User: The target is a Nudix hydrolase domain-containing protein.

Target sequence: MDYISYIRSKVGHDKVILTFAGGILADKDGRVLLQLRGDKKTWAIPGGAMELGESTLDTAKREFFEETGIKVEAVCFLNVYSHFEEVYPNGDEVQTIVMIYEFKALNDFDISDFHNEETLRLRFFSEEEIAKLESVSDKHRLMLAEYFDDSFALGH

Starting minibinder: RERYDRLLAESPDARRIFAEYLAALAENEEVSDPEAFMREFLGARGVSDDDLQVFRDYFADLSARKL

Structure prediction before any mutation:
């Protein structure tokens, strides 16, 4: 049983605080890797929920590999975003704490045919290309904007 | 998740149809409502309402677990 299933078995739909982690991998031209989500069909930074026994870096690396097939190592920590809130259609309420790392790939990789039920497609995007995308959530736009501006606010 | 894994293991047709759905979703640039698209796509190919609900529950779980 994963941690979210466990905590929901105890508290039902009540609002809980959950920790998420993900990371930004850039290519040699400064484009960043995004995934096209199978669930929402939005472009997103790869990442997911922390499990018991993990550090946030463990979470970010595991989720990045699951969603992209790329093994990565952290270059640095970028920021924490601790005030996002969501209400899911089933009534579940959450406040999320999101940790974002900058990654480098450990090995050569080919993303051209990667897909699974979580990731419909992978693509590197420039900042200008992301601005033209229609389907990127506000929280991902904030995190990407801070990365591209190299300017990280305190107190998110 | 257990129902999702069981459905895919026990029904080669459901597995194939769901894989076709994912490919169609990836190819269709203008899908604005993935749930409606899934319901139409799977229903047209004979997926029962009970099995459709298994796939919907799977994606709801996925949404709750991904950044």
């Amino acid at each position: 049983m994963d941690y979210i299933s466990y905590i929901r078995s105890k508290v039902g739909h009540d609002k809980v605080i959950l920790t998420f982690a993900g990371g930004i991998l850039a290519d040699k031209d400064g484009r960043v890797l995004l995934q096209l989500r199978g669930d929402k069909k939005t472009w997103a930074i790869p990442g997911g929920a922390m499990e018991l026994g993990e550090s946030t870096l463990d979470t970010a690396k595991r989720e990045f590999f699951e969603e992209t097939g790329i093994k990565v190592e952290a270059v640095c920590f970028l920021n924490v975003y601790s005030h996002f809130e969501e209400v899911y259609p089933n009534g579940d309420e959450v406040q999320t704490i999101v940790m974002i790392y900058e990654f480098k790939a450990l090995n050569d990789f080919d993303i051209s045919d990667f897909h699974n039920e979580e990731t419909l497609r992978l693509r590197f995007f420039s900042e200008e290309e992301i601005a033209k995308l229609e389907s990127v959530s506000d929280k991902h736009r904030l995190m990407l904007a801070e990365y591209f501006d190299d300017s990280f606010a305190l107190g998110h | 998740r257990e129902r999702y894994d069981r459905l895919l293991a026990e029904s080669p047709d459901a597995r194939r149809i769901f894989a076709e759905y994912l490919a169609a979703l990836a190819e269709n640039e203008e899908v604005s409502d993935p749930e409606a698209f899934m319901r139409e796509f799977l229903g047209a190919r004979g997926v029962s309402d009970d099995d459709l609900q298994v796939f919907r529950d799977y994606f709801a779980d996925l949404s709750a677990r991904k950044l």

All structures and outcomes discussed here are computed predictions, unverified by measurement.

Would you expect Y4->R + F59->S to help this binder engage the target?

Model: No, it is predicted to hinder engagement. The binder's F59, in helix 4, rests against target G38 and D39, whereas the small serine only grazes D39. Binder R4 loses the tyrosine's faint contact with target E117, and binder K66 loses its salt bridges to target E63 and E66. Removing the ring is a plausible cause, but either mutation could contribute. The starting design remains the incumbent, the best so far.

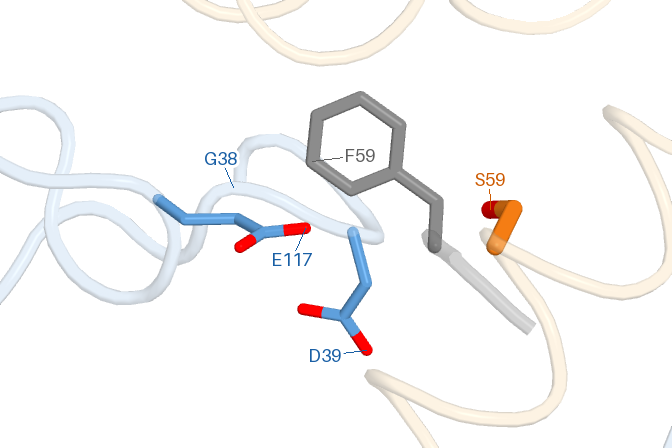
Binder F59->S is shown near target G38, D39 and E117, with the old side chain gray, the new one orange and target residues blue. Only one of the repeated predictions is pictured each time, with dashes for its possible hydrogen bonds; the text follows the consensus of the predictions, so the two can differ.

User: Can the A26->Y + R65->H variant out-bind the incumbent?

Model: No, it is predicted to fall far short. In the incumbent, binder R65 forms a salt bridge with target D2, lies against I4, and hydrogen-bonds to S5 and the A49 backbone. The backbone of binder A26 bonds to target R121. The variant cannot be placed reliably, so its contacts are unknown. Histidine may lack the reach and charge of arginine, though the bulky tyrosine could also interfere.

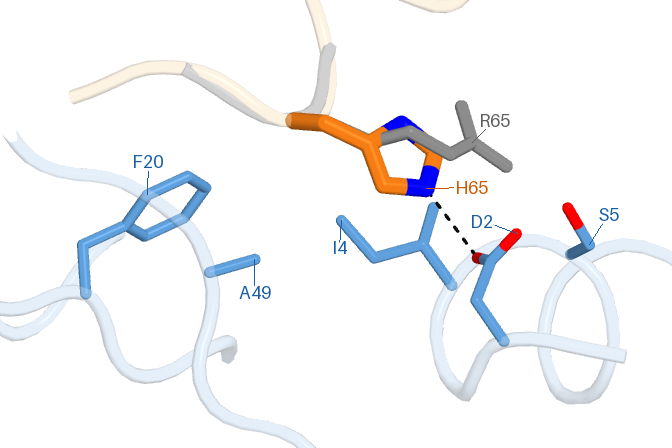
Binder R65->H is shown with target D2, I4, S5, F20 and A49.

User: Does D5->N push the binder's affinity up or down?

Model: Neither direction, the predictions suggest. This helix 1 position makes no lasting target contact as aspartate or asparagine, which may be why its charge matters little. The mutation is not carried forward.

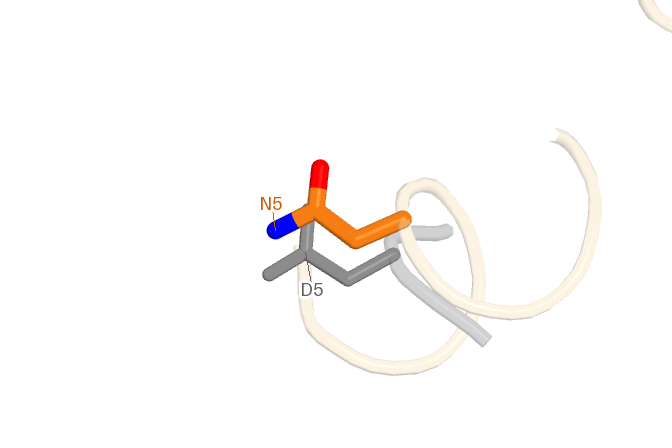
Binder D5->N is shown, with no target residue near enough to draw.

User: Is binding to the target diminished in the F59->K + S63->D variant?

Model: Yes, predicted binding is diminished. Binder S63 hydrogen-bonds to target D39, and aspartate instead sets a negative charge beside that acid, probably repelling it. Binder K59 still touches target D39 but gives up G38. Binder L62 also loses target D39, and binder K66 its salt bridge to target E66, although the binder's L67 backbone gains a bond to target R37.

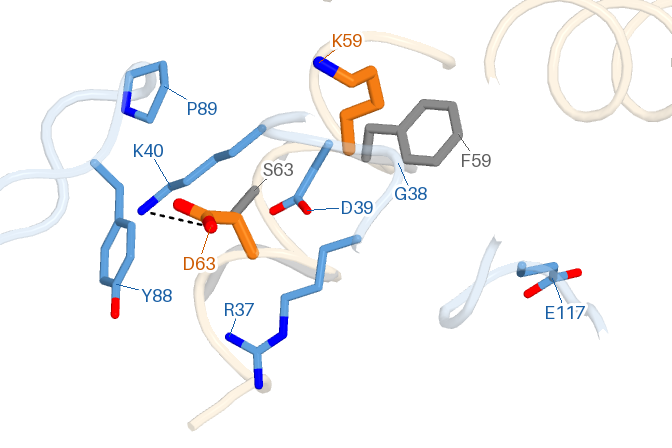
Binder F59->K + S63->D is shown near target R37, G38, D39 and K40.

User: P34->E + K66->R: keep or toss, binding-wise?

Model: Toss; modelled binding worsens. Binder K66 forms salt bridges with an acidic cluster of target E63, E66, E67 and E118. Arginine retains only the bridge to E67 and, despite hydrogen bonds to target Q35 and the E118 backbone, lands near the target's positive R37. Lysine seems the better fit, though this step also has binder E34 leaning on target K40 and K41, which proline only brushes.

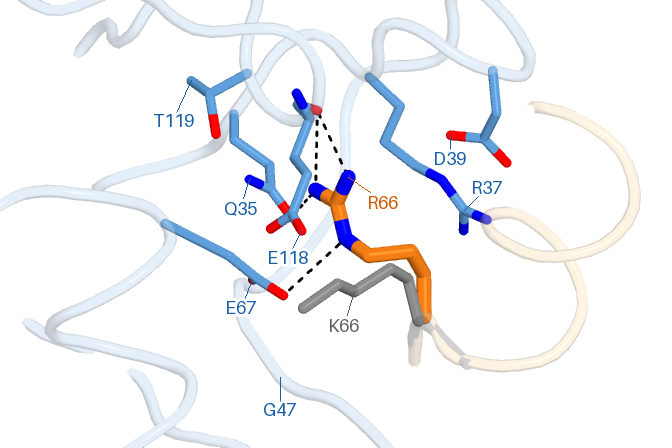
Binder K66->R is shown with target Q35, R37, E67 and E118.

User: Would you expect Y4->L to help the binder engage?

Model: No, predicted engagement seems unaffected, and the incumbent stays. Leucine drops the tyrosine's marginal contact with target E117. That glutamate also loses its hydrogen bond to binder Y58, but gains a salt bridge to binder R1 and contact with binder F18, so the changes may balance.

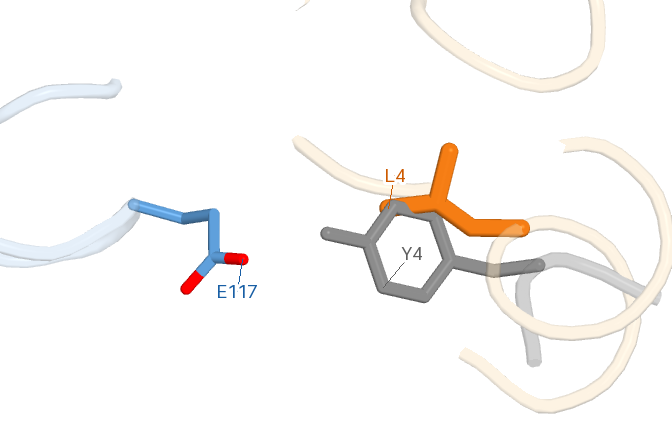
Binder Y4->L is shown beside target E117.

User: Can the Y58->F variant out-bind the incumbent?

Model: Yes, it is predicted to, and it becomes the incumbent. The helix 4 ring still lies against target E117 without the hydroxyl's hydrogen bond, and binder S63 gains contact with target P89. The ring appears to be the useful part; the hydrogen bond may not repay the cost of pulling water away from the hydroxyl.

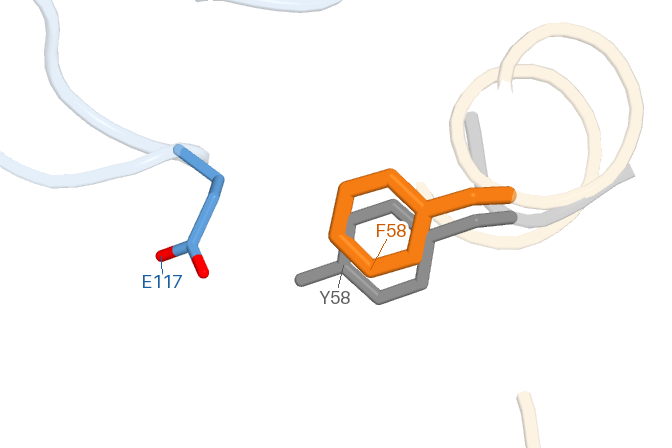
Binder Y58->F is shown beside target E117.

User: In your view, does Y4->K + L67->Q push affinity up or down?

Model: Down, and sharply, in the prediction. The binder's terminal L67 nestles among target I45, G47, V98 and H140, pairing backbones with G47. Glutamine shifts toward target F20, Y88 and T96, making new hydrogen bonds but losing that pairing. A polar amide probably suits the original, largely nonpolar pocket poorly. Meanwhile, binder Y4, which in this incumbent hydrogen-bonds to target E117, gives way to a lysine that forms a salt bridge there.

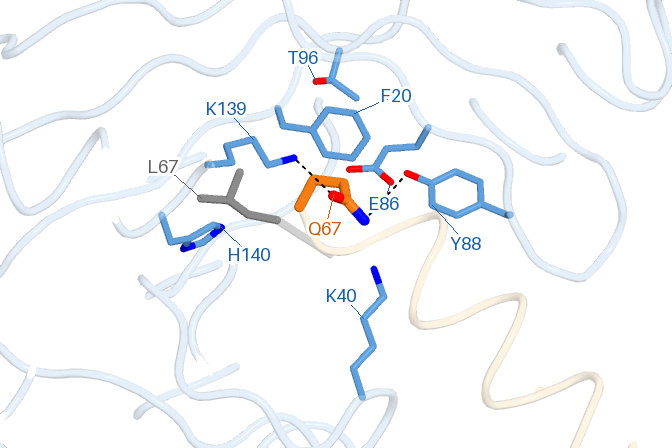
Binder L67->Q is shown with target F20, Y88, T96, K139 and H140.

User: Is binding diminished in the A26->E + S63->F variant?

Model: Yes, it is predicted to be greatly diminished, even though binder E26 gains a salt bridge to target R121. Binder F63 loses serine's hydrogen bond to target D39 and spreads across R37, G38, D39 and E118. Binder F59 loses target G38 and D39, and binder L62 loses D39 too, suggesting that the new ring crowds out its neighbours.

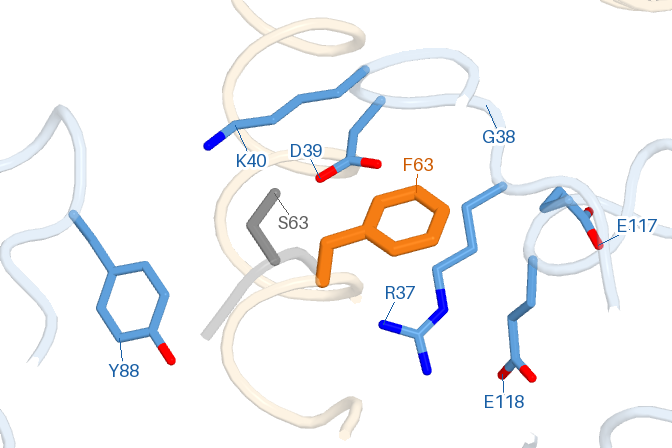
Binder S63->F is shown with target R37, G38, D39 and E118.

User: A64->V + R65->Y: keep or toss?

Model: Toss; computed binding is far worse. In the incumbent, binder A64 sits against target Y88 while binder R65 engages target D2, I4, S5 and A49. No dependable bound arrangement emerges for the variant. This echoes the earlier replacement of R65 and suggests that the arginine matters, although neither step changes it alone.

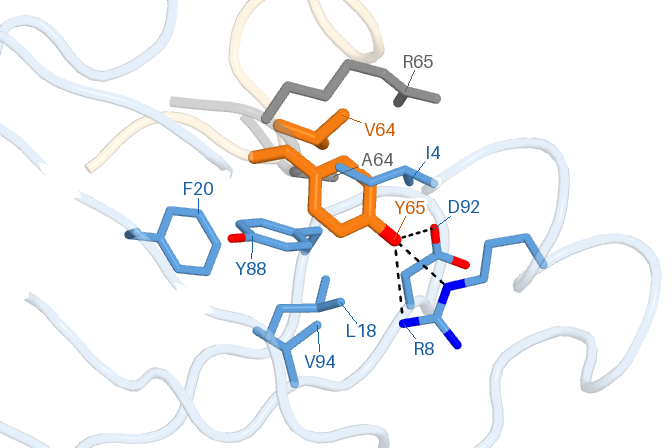
Binder A64->V + R65->Y is shown near target I4, R8, F20 and Y88.

User: Would you expect L52->I + L62->V to help engagement?

Model: No, engagement looks unaffected in the model, so neither is adopted. Binder position 52 has no stable target contact either way, and the smaller valine at 62 touches target D39 and E118 as leucine does. Binder S63 loses its contact with target P89.

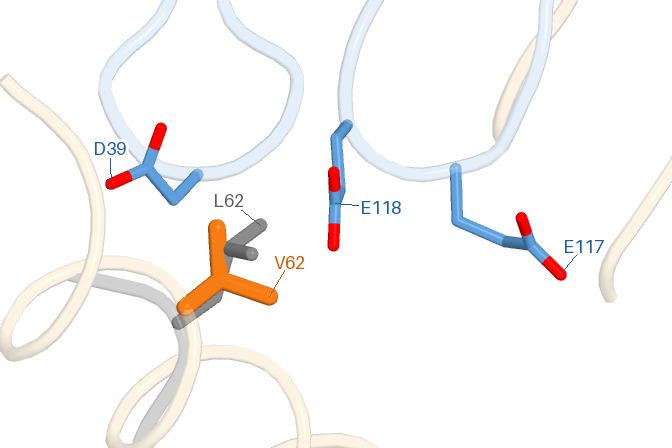
Binder L62->V is shown with target D39, E117 and E118.

User: Can the D13->T + L62->V variant out-bind the incumbent?

Model: Yes, by prediction it can, and both mutations enter the incumbent. Binder V62 again preserves contact with target D39 and E118, while position 13, in binder helix 2, has no lasting contact before or after. The contrast with the previous step hints at a role for T13, or a cost of I52, but the contacts do not explain the gain.

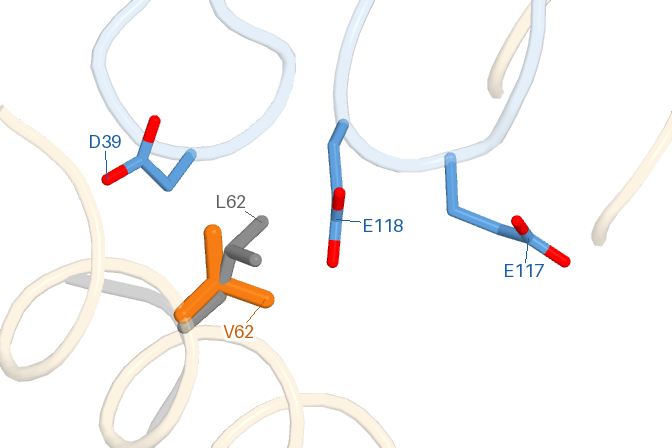
Binder L62->V is shown alongside target D39, E117 and E118.

User: Which way do you think L25->F pushes affinity?

Model: Down, as modelled. Both side chains, in binder helix 2, lie against target K41 and L120, and the backbone hydrogen bond to K41 persists. Binder A26 gains contact with target L120, while binder P34 loses target K40. The larger ring may shift how the binder sits, though the contacts offer little more explanation.

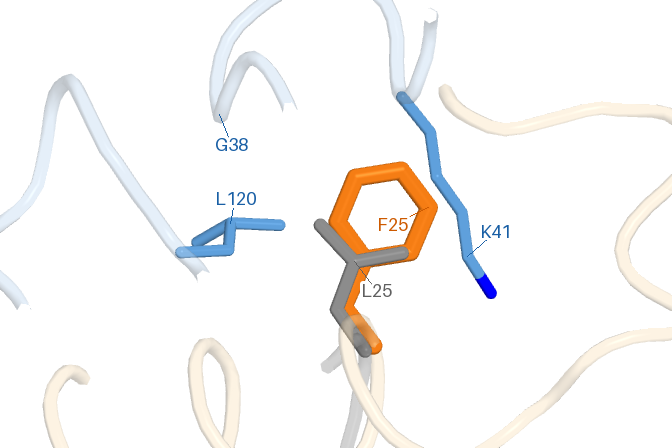
Binder L25->F is shown with target G38, K41 and L120.

User: Is binding diminished in the Y4->K + F37->Y variant?

Model: No, predicted binding is about the same, and the incumbent stays. Binder position 4 trades a hydrogen bond for a salt bridge with target E117, apparently a fairly even exchange. Position 37, in binder helix 3, makes no persistent target contact with either ring.

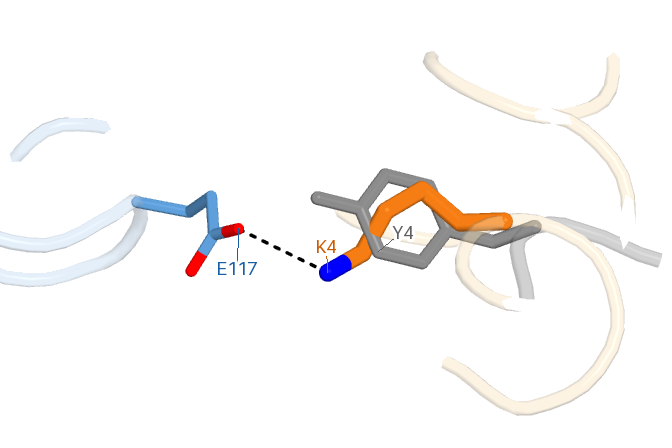
Binder Y4->K is shown beside target E117.

User: E35->D + F55->L: keep or toss, binding-wise?

Model: Toss; binding is expected to worsen. Neither binder position, in helices 3 and 4 respectively, holds a target contact before or after. The variant even gains contacts elsewhere, including a salt bridge from binder R1 to target E118, so the interface does not explain the decline. An effect on the binder's own fold is possible.

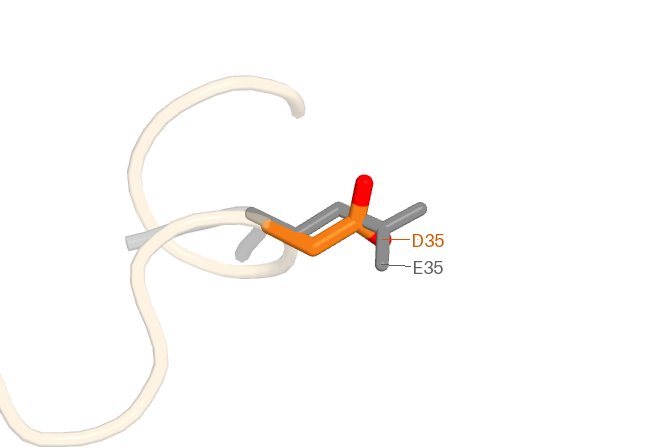
Binder E35->D is shown, with no target residue close enough to appear.

User: Does R1->S + E27->D push affinity up or down?

Model: Up, according to the prediction, and this becomes the incumbent. Binder E27 in helix 2 has no stable target partner, whereas the shorter D27 forms a salt bridge with target R121. Aspartate may hold the charge in a better place. Binder position 1 makes no lasting contact in either form, but its contribution cannot be separated out.

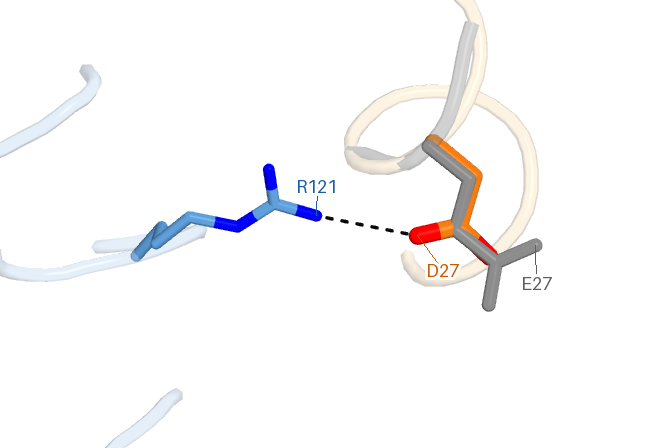
Binder E27->D is shown beside target R121.

User: Would you expect Y4->K + P34->A to help the binder engage?

Model: No, it is expected to hinder engagement. Binder P34 in helix 3 rests on target K40, while alanine only skims target G38 through K41. Binder K4 again forms a salt bridge with target E117. Since Y4->K is part of an earlier tie, losing proline's contact or rigidity is the likelier cause.

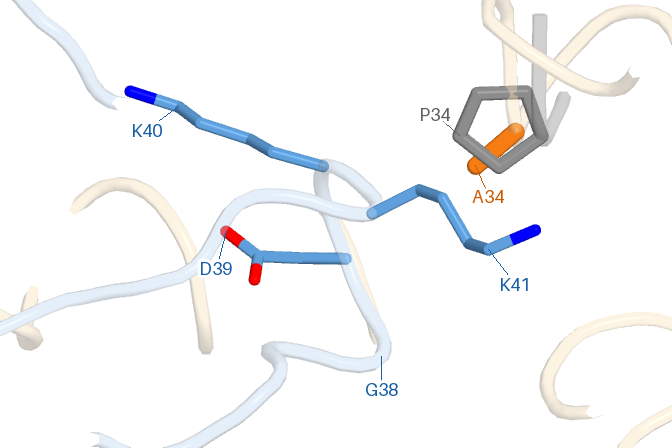
Binder P34->A is shown with target G38, D39, K40 and K41.

User: Which design comes out best, and what does this target want from a binder?

Model: The best carries R1->S + D13->T + E27->D + Y58->F + L62->V. It is predicted to bind far better than the start, with a confidently modelled interface.

Final sequence: SERYDRLLAESPTARRIFAEYLAALADNEEVSDPEAFMREFLGARGVSDDDLQVFRDFFADVSARKL

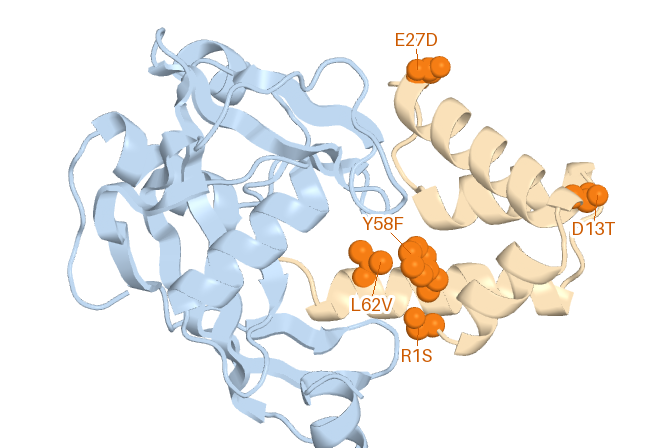
The whole final complex is shown with the target pale blue, the binder pale orange and side chains that differ from the start as orange spheres.

The predictions favor an interface anchored by the binder's C-terminal end, though much of the evidence comes from paired mutations. They favor arginine at 65 for target D2, I4 and S5, lysine at 66 for the target's glutamate cluster, and nonpolar leucine at 67 for the pocket lined by target I45, V98, H140 and M143.

Along binder helix 4, they favor phenylalanine at 58 against target E117 and at 59 against target G38 and D39, an aliphatic residue such as valine at 62, a small hydrogen-bonding serine at 63 for target D39, and alanine at 64 beside target Y88. Elsewhere, binder L22 and L25 cover target L120, binder D27 pairs with target R121, and binder P34 meets target K40. Binder positions 4 and 5 appear more tolerant.

The predictions disfavor acid or bulk at binder 63, an aromatic ring at 25, a polar residue at 59 or 67, and replacing P34, R65 or K66, even when the charge is conserved. A new salt bridge or hydrogen bond looks unlikely to compensate for disturbing these contacts.